# Mutating a nanobody against a Corynebacterium DUF4259 protein

Target, a DUF4259 domain-containing protein from Corynebacterium: MSGWEAEVFEVESNIDLLDELADLDSESIVEEVSDLVRIAAEQGAQAEEQDNAQLAATLLAIWAGAPFSDRELAQDYPFILGLRGRGEEDIREIAAGLLEQVESDEDLDAYIEALS

Starting binder, a 125-residue nanobody: QVQLQESGGGTVQPGGSLKLSCSAAPEILSSIGSAGWFRQAPGQEREFVAGIRWLAGSTYYADSVKGRFTISRDNAMNAVYLQMNSVKAEDTAVYYCAAAGRLGLPSFPELYDYWGQGTQVTVSS

The site is mostly helical and strongly acidic. Target Asp16, Glu20, Glu32, Asp35, Glu48 and Glu49 accompany a hydrophobic patch formed by Leu36, Ile39 and Ala40, and the nanobody reaches them mainly through its CDR2 and CDR3 loops. Residues are numbered sequentially along each chain, with no antibody numbering scheme.

Every structure and binding effect here is a computer prediction, not a measurement. Each mutant is made from, and compared with, the best design so far, called the parent.

## 1. L103I

Binder Leu103, in CDR3, rests against target Glu20 and makes a backbone hydrogen bond to Glu32. Should we expect L103I to boost binding?

Result: No, expect about the same binding, and the parent stays. Isoleucine keeps both contacts and adds packing against target Glu32. Elsewhere, binder Ala56 loses touch with target Asp16, and binder Pro106 with target Glu49, so gains and losses may cancel.

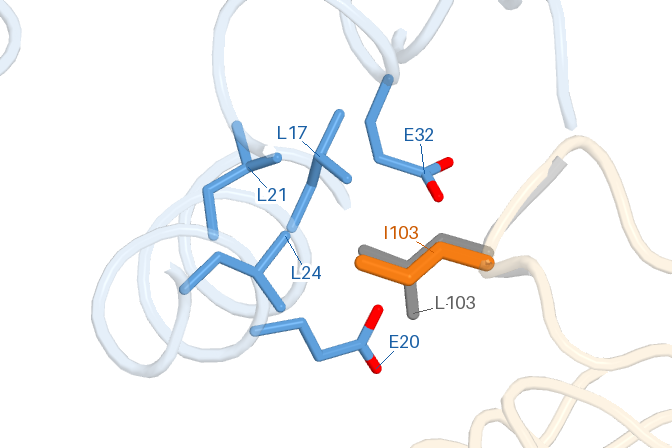
L103I near target Glu20, Leu21 and Glu32, with the old side chain gray, the new one orange and target residues blue. The close-ups each come from a single predicted structure, whose polar contacts are dashed; only those that persist from model to model count as bonds in the text.

## 2. F108W

Binder Phe108, in CDR3, lies against target Ile39, Gln43, Gly44 and Ala45. What does F108W do to affinity?

Result: It lowers the predicted affinity. The mutant cannot be placed reliably, so its contacts are unknown. Tryptophan's double ring may be too large for this patch.

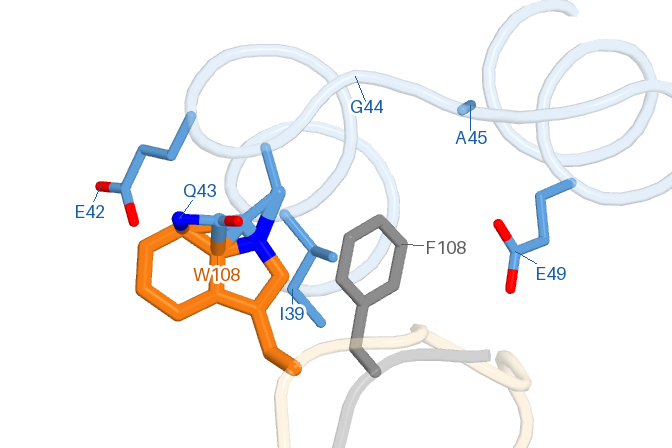
F108W beside target Ile39, Gln43, Gly44 and Ala45.

## 3. R53K

Binder Arg53, in CDR2, packs and forms a salt bridge with target Glu20 while hydrogen bonding to Asn52. Is R53K bad news for binding?

Result: Yes, the prediction is bad news, and no dependable pose emerges. Lysine keeps the positive charge, which suggests that arginine's reach and broad hydrogen-bonding tip are what let it engage both target residues.

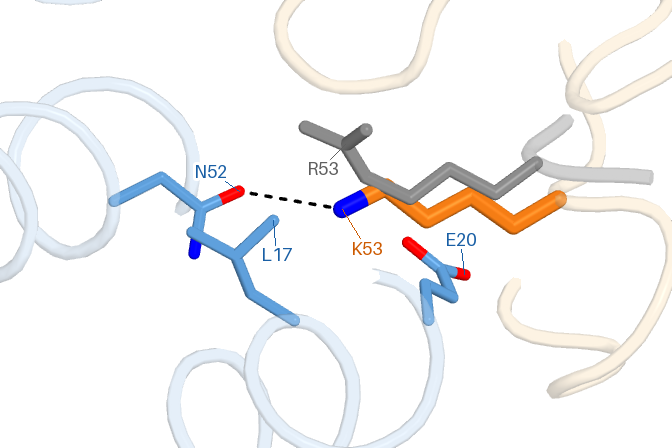
R53K with target Leu17, Glu20 and Asn52.

## 4. Y60F

Binder Tyr60, in CDR2, leans on target Glu48 and Glu49 and hydrogen bonds to Asn52. Is Y60F an upgrade?

Result: Yes, a predicted upgrade, and this mutant becomes the parent. The ring keeps its packing, while the hydrogen bond goes with the hydroxyl. Binder Arg53 also loses its salt bridge, and binder Ala56 and Arg102 lose some packing. These losses do not explain the gain, though a ring without a hydroxyl may be easier to remove from water.

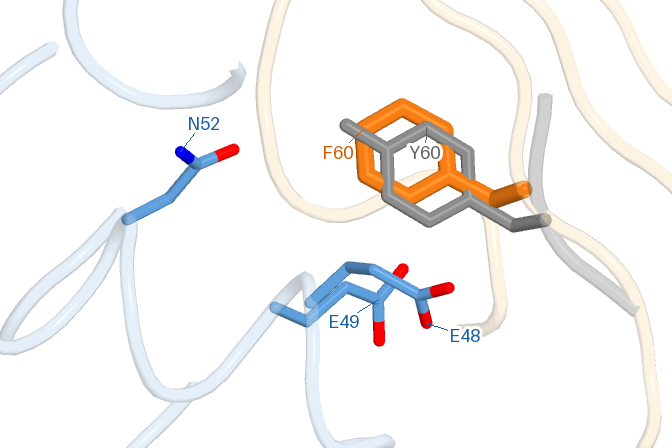
Y60F with target Glu48, Glu49 and Asn52.

## 5. S107Y

Binder Ser107, in CDR3, hydrogen bonds to target Glu49 through both backbone and side chain. Should we expect S107Y to boost binding?

Result: No, expect a steep decline. The model finds no convincing complex. Tyrosine also has a hydroxyl, but its bulky ring probably carries that group too far out to replace serine's.

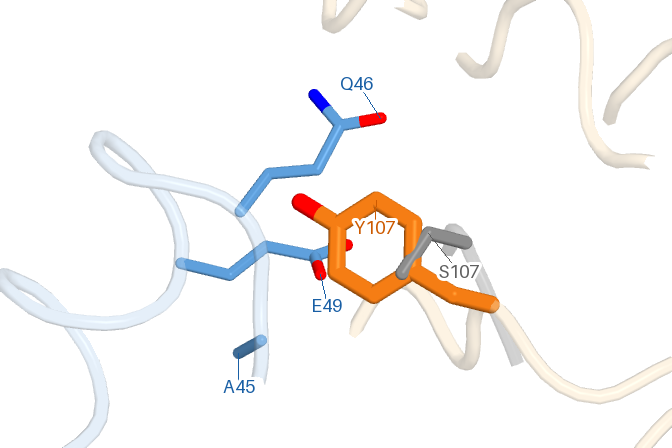
S107Y laid onto the parent's pose, near target Ala45, Gln46 and Glu49.

## 6. S107H

Histidine puts a smaller polar ring where binder Ser107 bonds to target Glu49. What does S107H do to affinity?

Result: It sharply lowers the computed affinity, and the placement is again uncertain. Both rings fare badly, suggesting that this close approach to the target needs a small side chain.

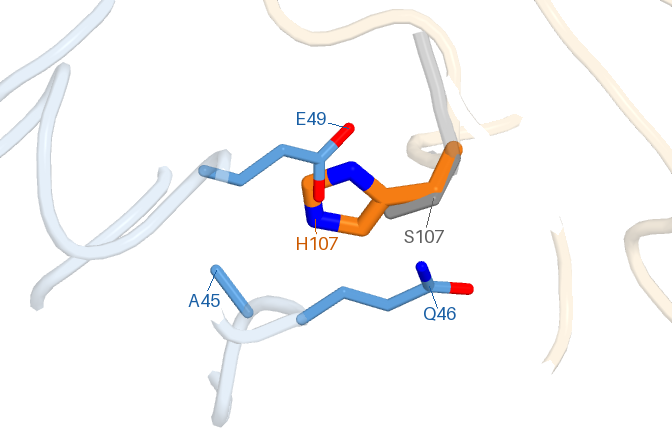
S107H laid onto the parent's pose, near target Ala45, Gln46 and Glu49.

## 7. R102T

In the current parent, binder Arg102 of CDR3 packs against target Glu31 and Glu32 and forms salt bridges with both and with Asp35. Is R102T bad news for binding?

Result: Yes, binding is predicted to weaken. Threonine retains only the packing against target Glu32. Being short and neutral, it cannot form salt bridges with the acidic cluster, which likely accounts for the decline.

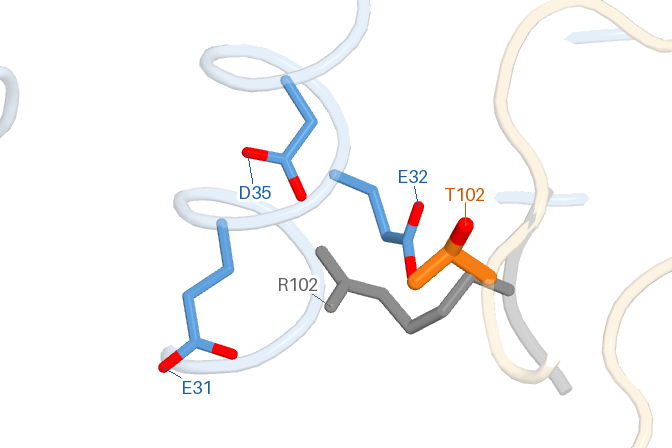
R102T with target Glu31, Glu32 and Asp35.

## 8. R102Y

Tyrosine offers more bulk than threonine where binder Arg102 meets those three target acids. Is R102Y an upgrade?

Result: No, it is a large predicted downgrade, with no trustworthy pose. Size apparently cannot stand in for charge, and a rigid ring may fit poorly where a flexible chain lies.

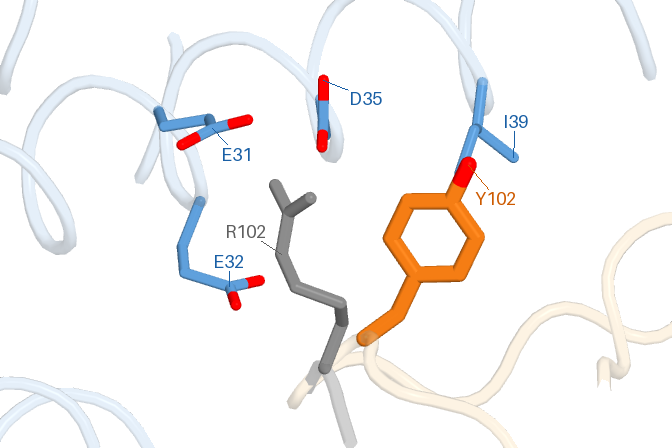
R102Y laid onto the parent's pose, with target Glu31, Glu32, Asp35 and Ile39.

## 9. A56S

Binder Ala56, in CDR2, touches target Glu20 and makes a backbone hydrogen bond to it. Should we expect A56S to boost binding?

Result: No, expect a decline. Serine keeps both contacts and even adds a hydrogen bond to target Glu20, so the contacts alone do not explain the outcome. Perhaps the new bond fails to repay the cost of stripping water from the hydroxyl and the carboxylate.

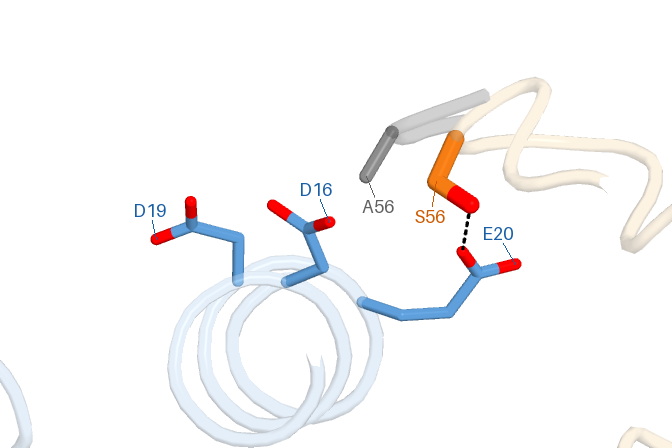
A56S with target Asp16, Asp19 and Glu20.

## 10. F60L

The ring of binder Phe60 rests on target Glu48 and Glu49. What does F60L do to affinity?

Result: It lowers the modelled affinity. The pose shifts, and leucine only grazes target Gln43. Binder Arg53 regains its salt bridge and binder Ser58 and Lys66 find new contacts, but packing is lost against target Glu20 and Leu36. A broad, flat ring may be needed to keep the nanobody seated.

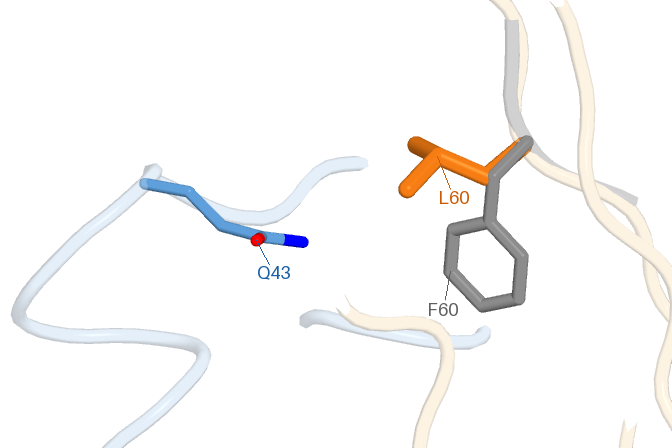
F60L near target Gln43, with the parent laid onto the mutant's pose.

## 11. R102E

Glutamate reverses the charge of binder Arg102, which pairs with target Glu31, Glu32 and Asp35. Is R102E bad news for binding?

Result: Yes, the prediction is very bad news. No reliable arrangement is found, probably because an acid facing three other acids turns attraction into repulsion.

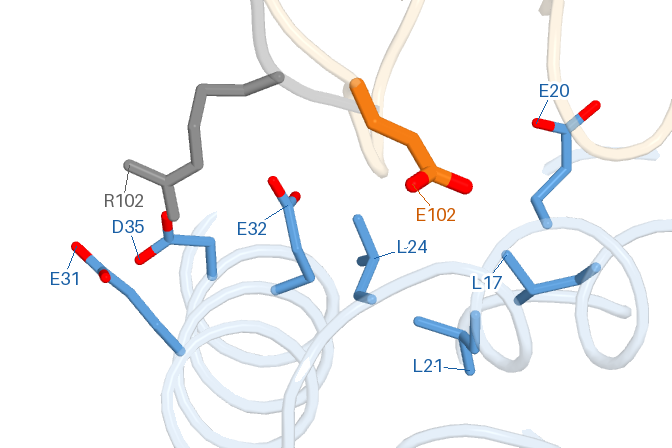
R102E laid onto the parent's pose, with target residues including Glu31, Glu32 and Asp35.

## 12. L103I

The substitution from mutant 1 returns in a parent carrying Y60F. Here binder Leu103 packs against target Glu20 and Glu32, with a backbone hydrogen bond to the latter. Is L103I an upgrade?

Result: Yes, a predicted upgrade, and the parent becomes Y60F/L103I. Isoleucine keeps both interactions with target Glu32 but drops the Glu20 contact, so the contacts offer no clear reason. Since the same substitution is neutral in the starting design, its value seems to depend on the rest of the binder.

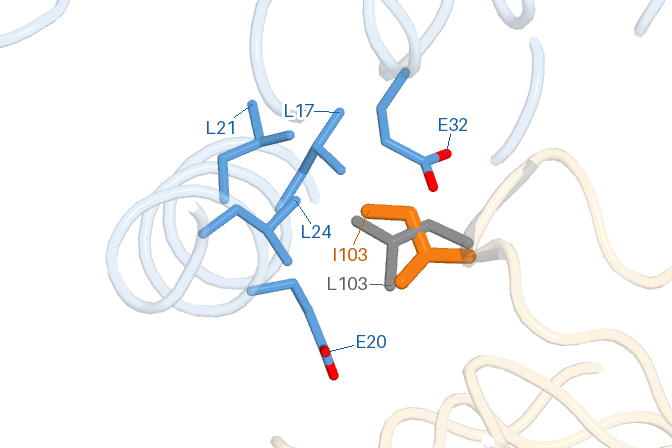
L103I with target Leu17, Glu20, Leu21, Leu24 and Glu32.

## 13. A56V

Binder Ala56 still meets only target Glu20, through packing and a backbone hydrogen bond. Should we expect A56V to boost binding?

Result: Yes, a large boost is predicted, and the parent becomes A56V/Y60F/L103I. Valine keeps the backbone bond and spreads across target Asp16, Asp19 and Glu20. Nearby, binder Leu55 gains packing against target Glu20, and binder Ser58 a hydrogen bond to target Asp16. Acidic side chains have carbon stems, and the contrast with serine suggests that covering these is worth more here than bonding to a charged tip.

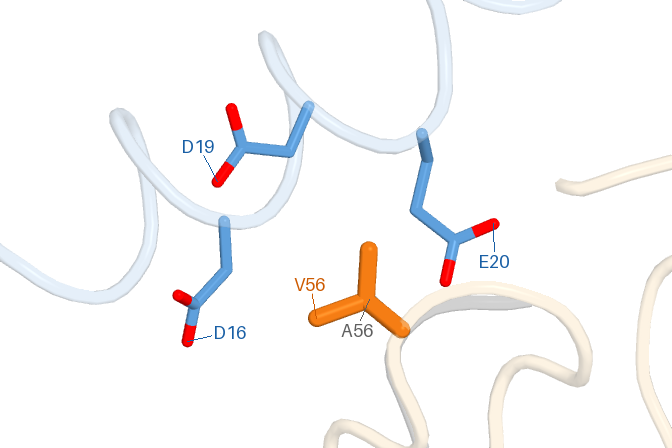
A56V with target Asp16, Asp19 and Glu20.

## 14. I103D

Binder Ile103 now sits against target Glu20, Leu21 and Glu32, keeping its backbone bond to Glu32. What does I103D do to affinity?

Result: It greatly lowers the predicted affinity. The nanobody adopts a different pose, in which aspartate has no lasting contact with the target. Lost hydrophobic packing and repulsion from the two glutamates are plausible causes.

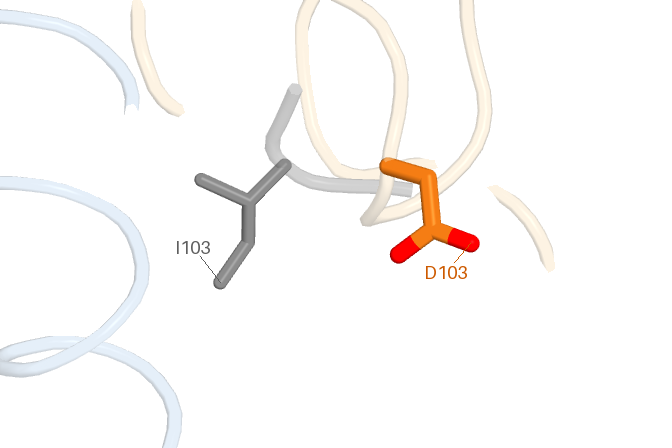
I103D, with the parent laid onto the mutant's pose.

## 15. P106L

Binder Pro106, in CDR3, just brushes target Glu49. Is P106L bad news for binding?

Result: Yes, binding is expected to be far weaker. Leucine makes a backbone hydrogen bond to target Glu49, and binder Lys66 and Ser107 gain contacts. However, hydrogen bonds vanish between binder Gly104 and target Glu32 and between binder Glu110 and target Gln43. Proline restricts the backbone, so its likely role is to shape the loop for its neighbors.

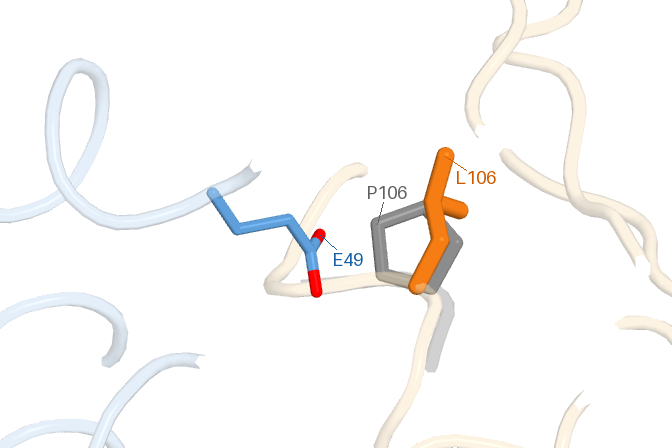
P106L beside target Glu49.

## 16. F108Q

Binder Phe108 covers target Ile39, Gln43 and Ala45 in this parent. Is F108Q an upgrade?

Result: No, a predicted downgrade. Glutamine still touches target Ile39 and hydrogen bonds to the backbone of Gly44, while binder Glu110 gains packing against target Gln43. These additions apparently do not make up for the ring's wider nonpolar coverage.

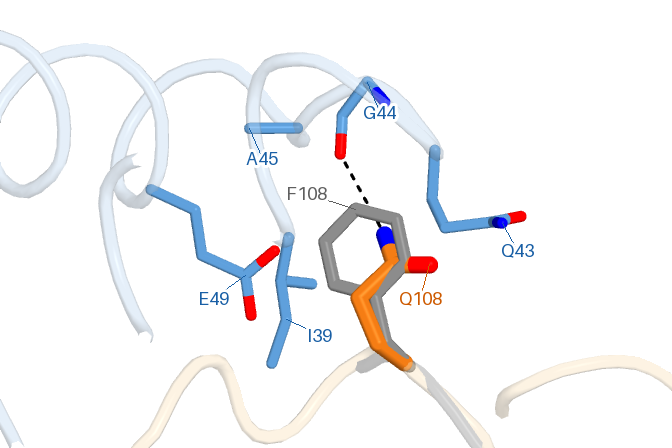
F108Q with target Ile39, Gln43, Gly44 and Ala45.

## The best design and what the target wants

The best design is A56V/Y60F/L103I. It is predicted to bind far better than the starting nanobody, and its interface is modelled with confidence.

Final sequence: QVQLQESGGGTVQPGGSLKLSCSAAPEILSSIGSAGWFRQAPGQEREFVAGIRWLVGSTFYADSVKGRFTISRDNAMNAVYLQMNSVKAEDTAVYYCAAAGRIGLPSFPELYDYWGQGTQVTVSS

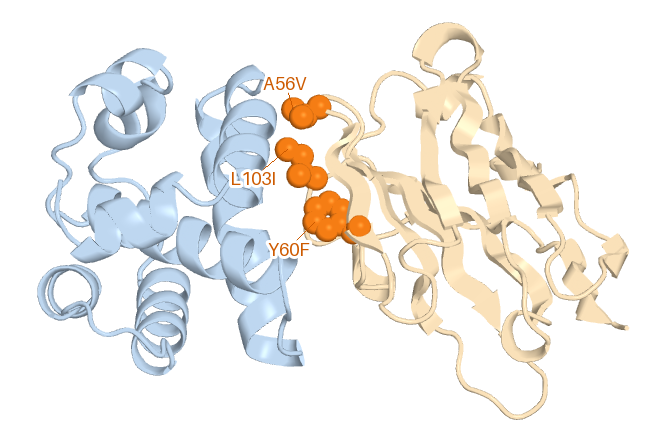
The whole final complex, with the target pale blue, the binder pale orange and the A56V/Y60F/L103I side chains as orange spheres.

The predictions favor a binder that meets this acidic site with well-placed arginines and close nonpolar packing. In CDR2, they favor Arg53 spanning target Glu20 and Asn52, a compact hydrophobic Val56 over target Asp16, Asp19 and Glu20, and an aromatic Phe60 against target Glu48 and Glu49.

In CDR3, they favor a positive Arg102 by target Glu32 and Asp35, a hydrophobic Ile103 by target Leu21, a rigid Pro106, a small Ser107 bonded to target Glu49, and Phe108 on the patch around target Ile39. Binder Leu105 also covers target Leu36, Ile39 and Ala40, although no mutant tests it.

On the binder, the predictions argue against lysine at 53, leucine at 60 or 106, loss of the positive charge at 102, an acid at 102 or 103, rings at 107, and a larger or more polar side chain at 108. They also discourage trading nonpolar surface for an extra hydrogen bond, which fares worse at both 56 and 108.